Substitutions in an antibody Fv against a DUF342 domain-containing protein

The target, a DUF342 domain-containing protein from Streptosporangiales (possibly one domain of it): MSIEDEIRQVEEDLARLRAENKDMRDQIRTMGATDQIEISAMISQSDEQLELIAELERRRDRLMEKQKEEGAH

The starting antibody Fv: VH: EVQLQQSGAELVRPGASVKLSCTASGFPDTIYIMHWVKQRPEQGLEWIGRIVPSAESTRYAPKFQDKATITADTSSNTAYLQLSSLTSEDTAVYYCTRSQPRKSLVLEYWGQGTTLTVSS VL: DIQMTQTTSSLSASLGDRVTISCRASQDIFYNLNWYQQKPDGTVKLLIYYTIKLHSGVPSRFSGSGSGTDYSLTISNLEQEDIATYFCQQSWTYPYTFGGGTKLEIK

Structure prediction before any mutation:
Amino acid sequence: MSIEDEIRQVEEDLARLRAENKDMRDQIRTMGATDQIEISAMISQSDEQLELIAELERRRDRLMEKQKEEGAH
Amino acid sequence: EVQLQQSGAELVRPGASVKLSCTASGFPDTIYIMHWVKQRPEQGLEWIGRIVPSAESTRYAPKFQDKATITADTSSNTAYLQLSSLTSEDTAVYYCTRSQPRKSLVLEYWGQGTTLTVSS
Amino acid sequence: DIQMTQTTSSLSASLGDRVTISCRASQDIFYNLNWYQQKPDGTVKLLIYYTIKLHSGVPSRFSGSGSGTDYSLTISNLEQEDIATYFCQQSWTYPYTFGGGTKLEIK
Repeated sequence: MSIEDEIRQVEEDLARLRAENKDMRDQIRTMGATDQIEISAMISQSDEQLELIAELERRRDRLMEKQKEEGAH
Repeated sequence: EVQLQQSGAELVRPGASVKLSCTASGFPDTIYIMHWVKQRPEQGLEWIGRIVPSAESTRYAPKFQDKATITADTSSNTAYLQLSSLTSEDTAVYYCTRSQPRKSLVLEYWGQGTTLTVSS
Repeated sequence: DIQMTQTTSSLSASLGDRVTISCRASQDIFYNLNWYQQKPDGTVKLLIYYTIKLHSGVPSRFSGSGSGTDYSLTISNLEQEDIATYFCQQSWTYPYTFGGGTKLEIK
């Protein structure tokens, strides 16, 4: 798989995770006060998902830097 | 149907290294988290670490930082656990377990386990 | 590291009984508590996640409760298939840690 293909795949993965995270945050905003355990669960899952997004962003940045080094050749 | 299939039992000598595998099939998601868990007789379960293959990122429990290496091959849907400098303390059953992004805090699917015996 | 303690290592009960398995964390884990079942053949399955949520396909006779440092798994109307070892696990902080397990036997 080329670096270009890998970057494309990571960008698709990021778009999907960001959409899921937004959906989770939107759901939290509509939950009532009596949903304490569920709200806590969704916040914890959203925070971990943000960490997964950050990990993928770091890989995308590494791939883009590698692509620049190859293009300088 | 989804499945995690682990490699077969291993009998190895102290000081050697071993590489265990876990192959996923039937899962629709391209993003996932693969974890490894150790279980010794008389002991509970111990989380070794995990990899996010699409991010090429790993995290390890401190006690396994110098013992275990977790890798993955996304083209074959296979994750690996390599254990180095084997001792009798490494004799255990090793499980792979998979989390999905929407339930990232949950070890949702488990492989059948691989028995490793370290013996002279 | 968060230590997870299951003080009861084994228990015996009769078919149809209700049993409760306890799990305690060394610090608050804010409902980040999962339960797993390990059958005698070594097969491991998720039962309950995030303290109270039943995993797909798990019978409703299983339920979870708790908060703070104290959590419980309750199994109502015990059946033969419930012979297993039950583990709690916290997912609040890395490294994830498990309780020592509670082995359930049917008389």

The site is helical. The heavy chain sits over target Asp13, Leu17 and the stretch from Ser44 to Arg62, while the light chain reaches from Ile37 to Glu48. Binder residues carry H: for the heavy chain or L: for the light, and target residues have no prefix. Numbering is sequential along each chain and follows no antibody scheme. All structures and effects on binding here are computed predictions, not measurements.

Does H:I33D improve the binder's affinity for the target?

Result: No, predicted affinity drops sharply. H:Ile33 in CDR-H1 has no stable target contact, yet with aspartate the complex cannot be modelled reliably. Lost contacts do not explain this; a charge may be poorly tolerated at this hydrophobic position.

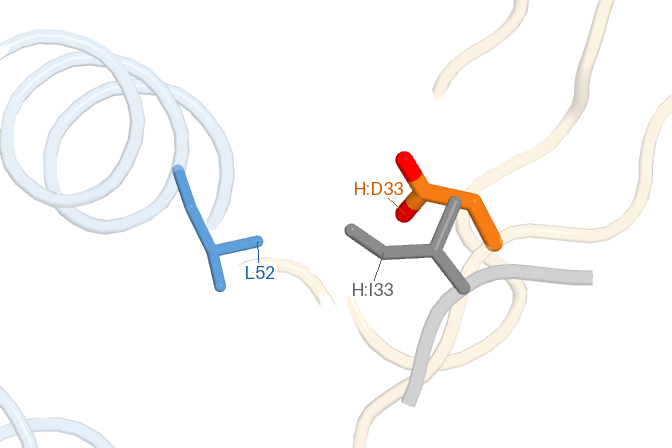
H:I33D near Leu52, with the old side chain gray, the new one orange and target residues blue. Here and below, any dashes link polar atoms that lie close in one sampled model; the text goes by what most predictions agree on, which may be fewer bonds.

Would the L:Y50S design bind more weakly than the running best, or more strongly?

Result: Much more weakly, the prediction says. L:Tyr50 in CDR-L2 rests against Ala41, and with serine no dependable binding mode emerges. Serine may offer too little nonpolar surface to cover the alanine.

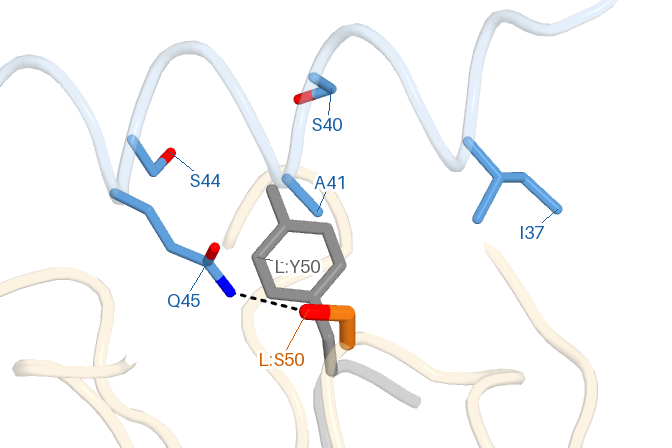
L:Y50S with Ile37, Ala41 and Gln45.

Is the H:K103L design a better binder than the running best?

Result: Yes, it is predicted to be better. H:Lys103 in CDR-H3 has no lasting contact, and leucine only grazes Gln45. So light a touch hardly explains the gain, which may come from removing the charge. This design becomes the running best.

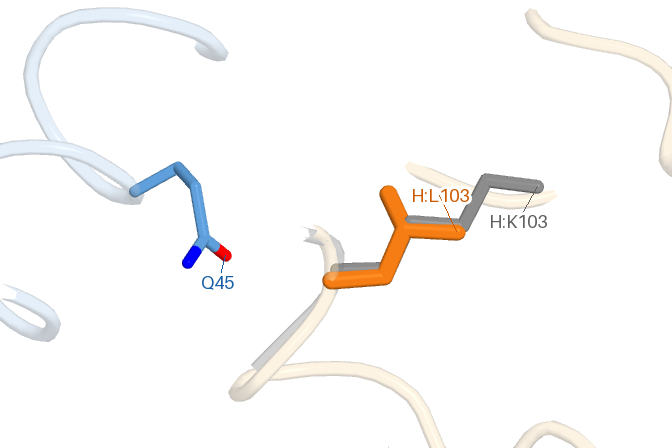
H:K103L beside Gln45.

Does H:I31G/L:Y50D raise affinity?

Result: No, computed affinity falls steeply, and the binder's placement becomes uncertain. In the running best, H:Ile31 in CDR-H1 lies against Asp13 and Leu17, while L:Tyr50 covers Ala41 and hydrogen-bonds to Gln45. Both chains probably lose packing, but the two effects cannot be separated.

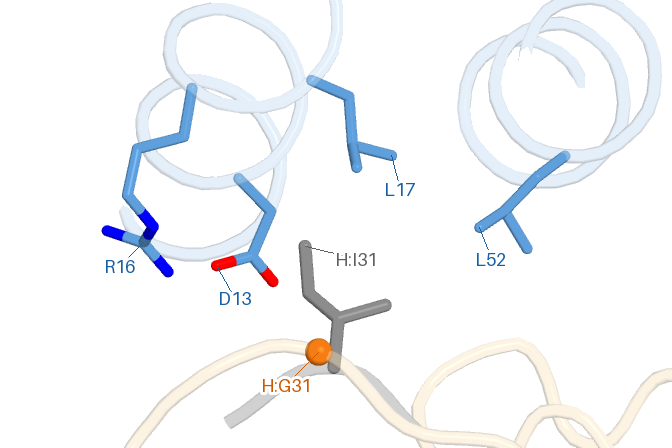
H:I31G overlaid on the earlier pose, with Asp13, Arg16, Leu17 and Leu52.

Would L:Y50H/L:I52G weaken binding or strengthen it?

Result: Probably neither; the predictions are roughly equal. Histidine keeps the packing on Ala41 without the hydrogen bond to Gln45, and glycine gives up the contact of L:Ile52 with Ile37. Elsewhere, H:Ile33 replaces H:Pro101 against Leu52. The lost light-chain contacts seem dispensable, and the running best stands.

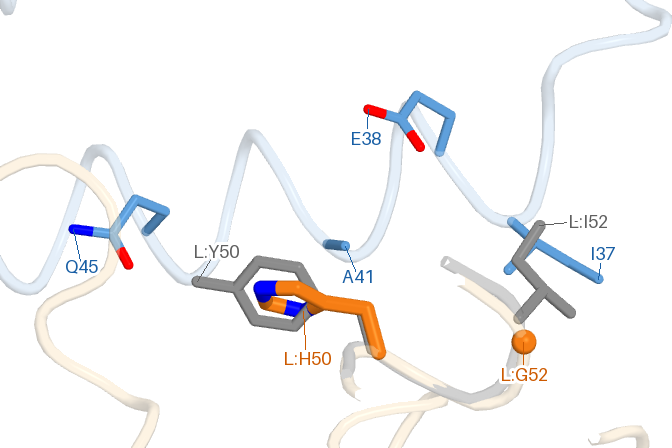
L:Y50H/L:I52G with Ile37, Glu38, Ala41 and Gln45.

Does H:R102F/L:N32G/L:K53R make a better binder?

Result: No, it is modelled as a poorer one. In CDR-H3, H:Phe102 still meets Glu20 and adds a backbone hydrogen bond to Gln45, but cannot keep arginine's salt bridge to Glu20. Glycine removes the hydrogen bond from L:Asn32 in CDR-L1 to Ser44, and H:Thr30 loses its bond to Arg16. These losses apparently outweigh a salt bridge from L:Arg53 to Glu38, which lysine only brushes in the running best.

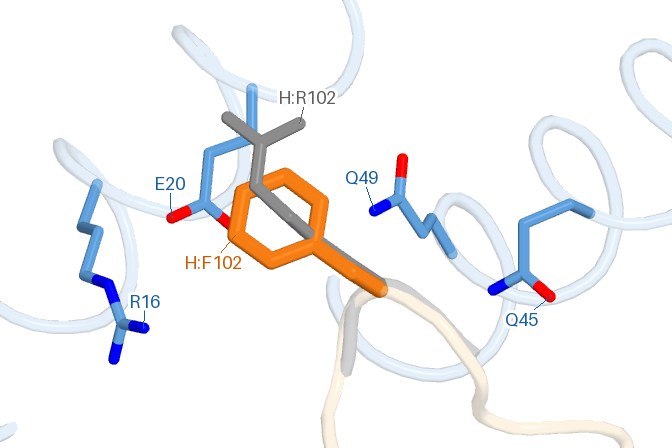
H:R102F with Arg16, Glu20, Gln45 and Gln49.

Does affinity improve with H:S104L/L:F30D?

Result: Yes, predicted affinity improves greatly. H:Ser104 in CDR-H3 hydrogen-bonds to Gln45. Leucine keeps the backbone bond and trades the side-chain one for packing along Gln45, Glu48, Gln49 and Leu52. In CDR-L1, L:Asp30 only skims Ser40, where phenylalanine makes a backbone hydrogen bond. H:Ile31 gains contact with Leu52 as H:Pro101 and H:Arg102 lose packing. Leucine's fit across successive helical turns is a plausible cause, though neither substitution is tested alone. Both carry forward.

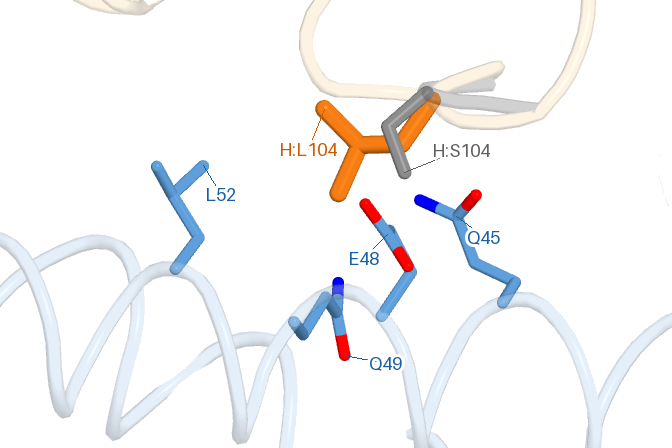
H:S104L with Gln45, Glu48, Gln49 and Leu52.

Would the H:P28T/H:I31V/L:I52N design bind more weakly or more strongly?

Result: More strongly, by prediction. Neither H:Pro28 nor its threonine replacement holds a target contact. The shorter H:Val31 stays against Asp13 and Leu17 but no longer reaches Leu52, and L:Asn52 meets Ile37 as isoleucine does. These contacts leave the gain unexplained. All three substitutions join the running best.

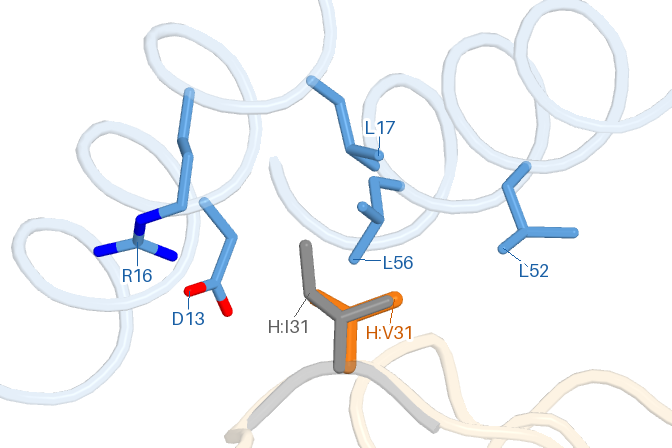
H:I31V with Asp13, Leu17, Leu52 and Leu56.

Is the H:I33W/L:D30P design better than the running best?

Result: No, it is expected to bind far more poorly. H:Ile33 now lightly touches Glu48 and Leu52, whereas tryptophan presses on Glu48 alone, and H:Val31 picks up Leu52 and Leu56. Proline replaces the hydrogen bond that L:Asp30 now makes to Ser40 with a backbone one. Tryptophan's bulk or proline's rigidity could be responsible.

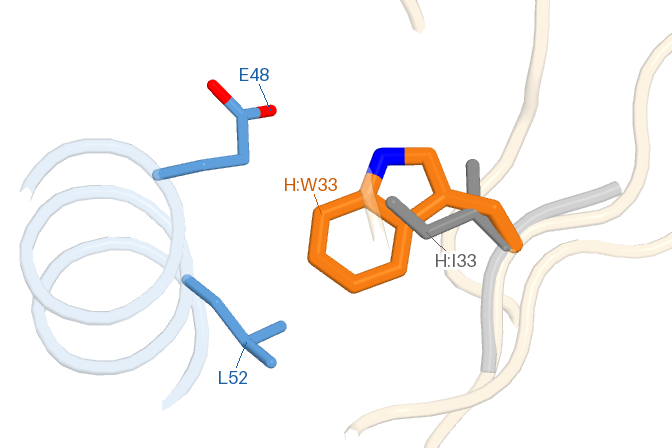
H:I33W with Glu48 and Leu52.

Does H:I33N/H:L103Y/H:L104D improve affinity?

Result: No, modelled affinity drops heavily, with no convincing bound arrangement. Aspartate would replace the broad packing of H:Leu104 with a negative charge near Glu48, a likely repulsion. The substitutions at H:Ile33 and H:Leu103, both only in marginal contact, may also contribute.

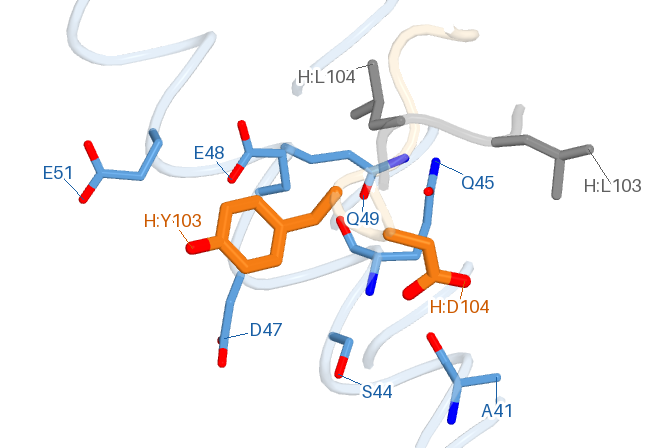
H:L103Y/H:L104D overlaid on the earlier pose, with Gln45, Asp47, Glu48 and Glu51.

Would H:R102S make binding weaker or stronger?

Result: Probably neither; computed binding is about equal. In the running best, H:Arg102 no longer engages Glu20 and only grazes Gln45, as serine also does. The long, charged side chain seems to add little here. The substitution is not kept.

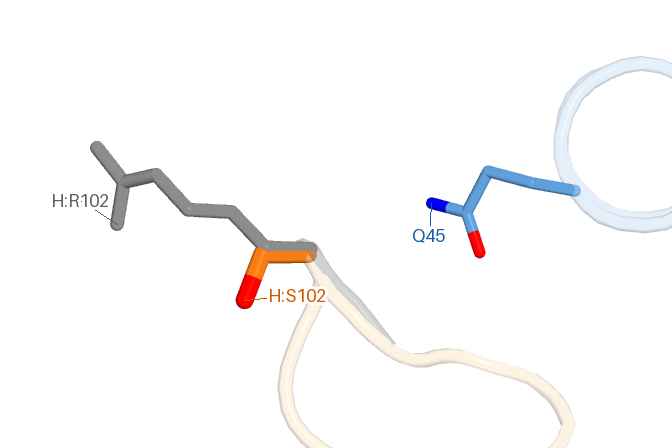
H:R102S beside Gln45.

Is the H:A55F/L:Y94N design a better binder?

Result: No, it is predicted to be poorer, and it docks differently. H:Ala55 in CDR-H2 nestles against Glu55 and Leu56, with a backbone hydrogen bond to Arg62; phenylalanine lies instead on Arg16, Leu17 and Glu20. L:Tyr94 in CDR-L3 hydrogen-bonds to Glu48, whereas asparagine meets Met1 and Glu6. The ring may not fit alanine's space, or losing the tyrosine may release an anchor.

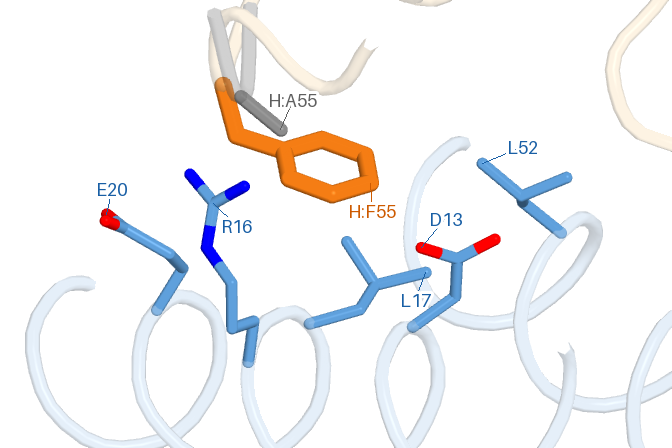
H:A55F with the old binder overlaid on the new pose, near Arg16, Leu17 and Glu20.

Does H:T30S/H:V31L/H:L104K increase affinity?

Result: No, predicted affinity is far lower, and the binder cannot be placed with confidence. In the running best, H:Thr30 hydrogen-bonds to Asp13, H:Val31 covers Asp13 and Leu17, and H:Leu104 reaches Leu52. Charged lysine may suit that last spot badly despite nearby Glu48, but the CDR-H1 changes could matter as much.

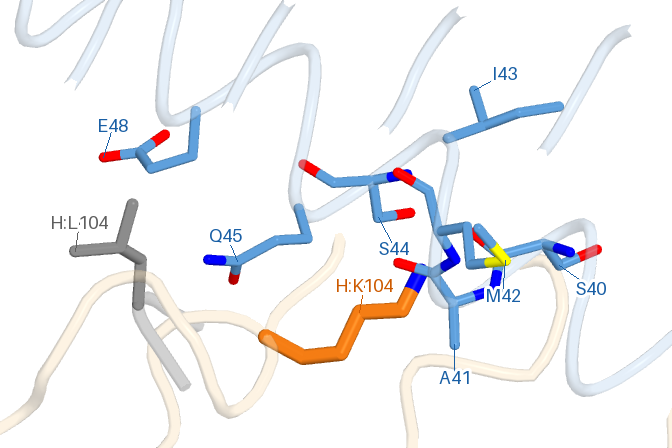
H:L104K overlaid on the earlier pose, with Ala41, Ser44, Gln45 and Glu48.

Would the H:T30K/H:R102F/L:N32D design bind less tightly or more tightly?

Result: Far less tightly, as computed, with no trustworthy pose. The substitutions alter the hydrogen-bond partners of both Asp13 (H:Thr30) and Ser44 (L:Asn32), and put a ring where H:Arg102 skims Gln45. Disturbing those bonds is a reasonable explanation, though no single cause is isolated.

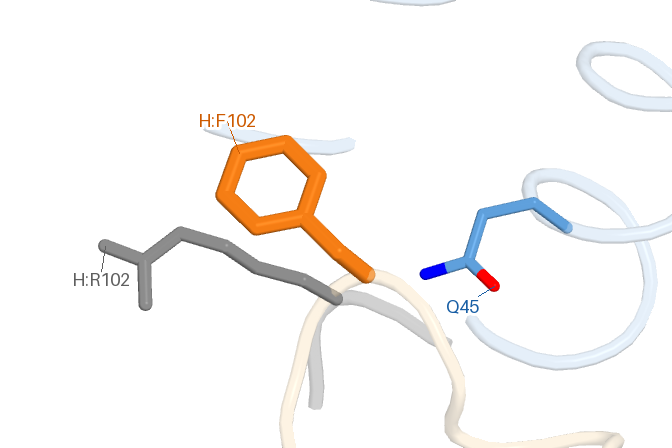
H:R102F overlaid on the earlier pose, beside Gln45.

Does H:E56I/H:S57R/H:L105Q give a better binder than the running best?

Result: No, the prediction is a poorer one. In CDR-H2, H:Ile56 stays against Arg59 but loses glutamate's salt bridge. H:Arg57 still touches Glu55, but forfeits serine's hydrogen bond and brings positive charge close to Arg58. H:Gln105 contacts Ser44 and Glu48 as leucine does. Poorer charge matching may explain the decline, despite added packing elsewhere.

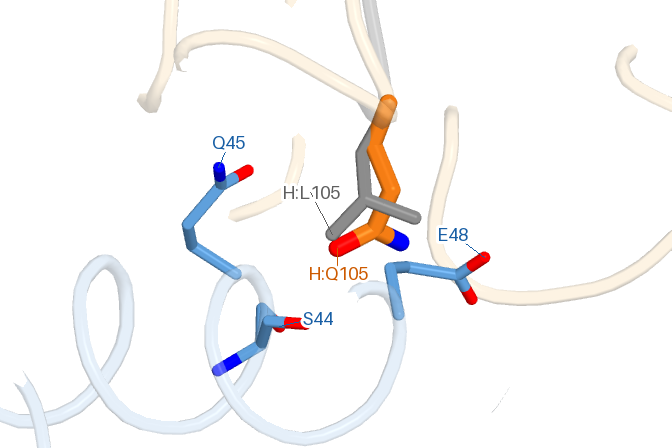
H:L105Q with Ser44, Gln45 and Glu48.

Does L:Y50T improve affinity?

Result: No, predicted affinity holds steady. Threonine covers Ala41 as tyrosine does, so a ring appears unnecessary. Its methyl group may supply what serine lacks, although serine is tested in a different background. Tyrosine stays.

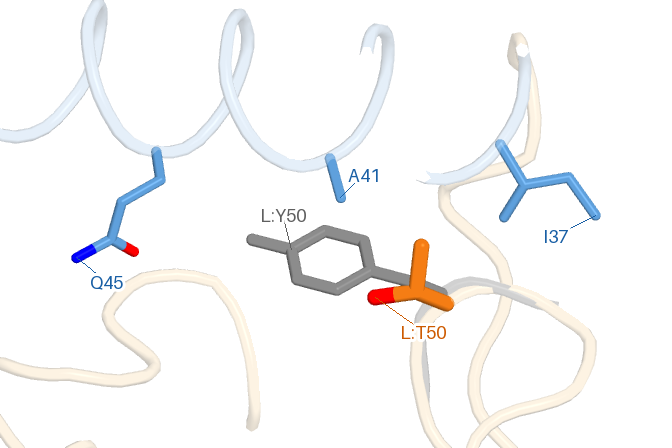
L:Y50T with Ile37, Ala41 and Gln45.

Would H:V31R/H:R50Y weaken binding or strengthen it?

Result: It is expected to weaken it greatly, and no reliable complex emerges. Arginine puts a long, charged side chain where H:Val31 fits against Asp13 and Leu17, and tyrosine cannot reproduce the salt bridge from H:Arg50 in CDR-H2 to Glu55. Either change could account for the loss.

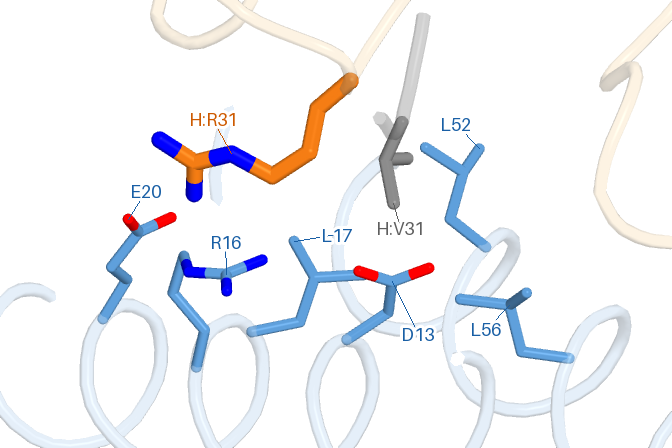
H:V31R overlaid on the earlier pose, with Asp13, Arg16, Leu17 and Glu20.

The best design overall carries H:P28T/H:I31V/H:K103L/H:S104L/L:F30D/L:I52N. It is predicted to bind far better than the start, with a confidently modelled interface.

Its sequence: VH: EVQLQQSGAELVRPGASVKLSCTASGFTDTVYIMHWVKQRPEQGLEWIGRIVPSAESTRYAPKFQDKATITADTSSNTAYLQLSSLTSEDTAVYYCTRSQPRLLLVLEYWGQGTTLTVSS VL: DIQMTQTTSSLSASLGDRVTISCRASQDIDYNLNWYQQKPDGTVKLLIYYTNKLHSGVPSRFSGSGSGTDYSLTISNLEQEDIATYFCQQSWTYPYTFGGGTKLEIK

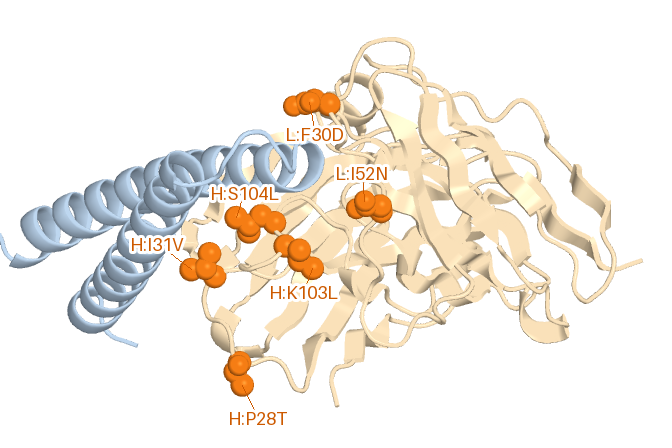
The final complex, with the target pale blue, the binder pale orange and side chains that differ from the start as orange spheres.

For this target, the predictions favor hydrophobic side chains along the helices: leucine at H:104 against Gln45, Glu48, Gln49 and Leu52, leucine at H:105 against Ser44 and Glu48, and a compact residue such as valine at H:31 over Leu17. They prefer leucine to lysine at H:103. At L:50, tyrosine, histidine or threonine can cover Ala41, while H:102 accepts serine as readily as arginine.

Around this packing, the favored designs keep matched polar partners. Salt bridges join H:Arg50 to Glu55, H:Glu56 to Arg59 and L:Lys53 to Glu38. Hydrogen bonds join H:Thr30 to Asp13, H:Ser57 to Glu55, L:Asp30 to Ser40, L:Asn32 to Ser44 and L:Tyr94 to Glu48.

The predictions argue most directly against aspartate at H:33, where isoleucine is best left alone, and serine at L:50. With less certainty, because these come only in combination, they also disfavor either charge at H:104, glycine or larger replacements for valine at H:31, a bulky ring at H:55 and positive charge near Arg58.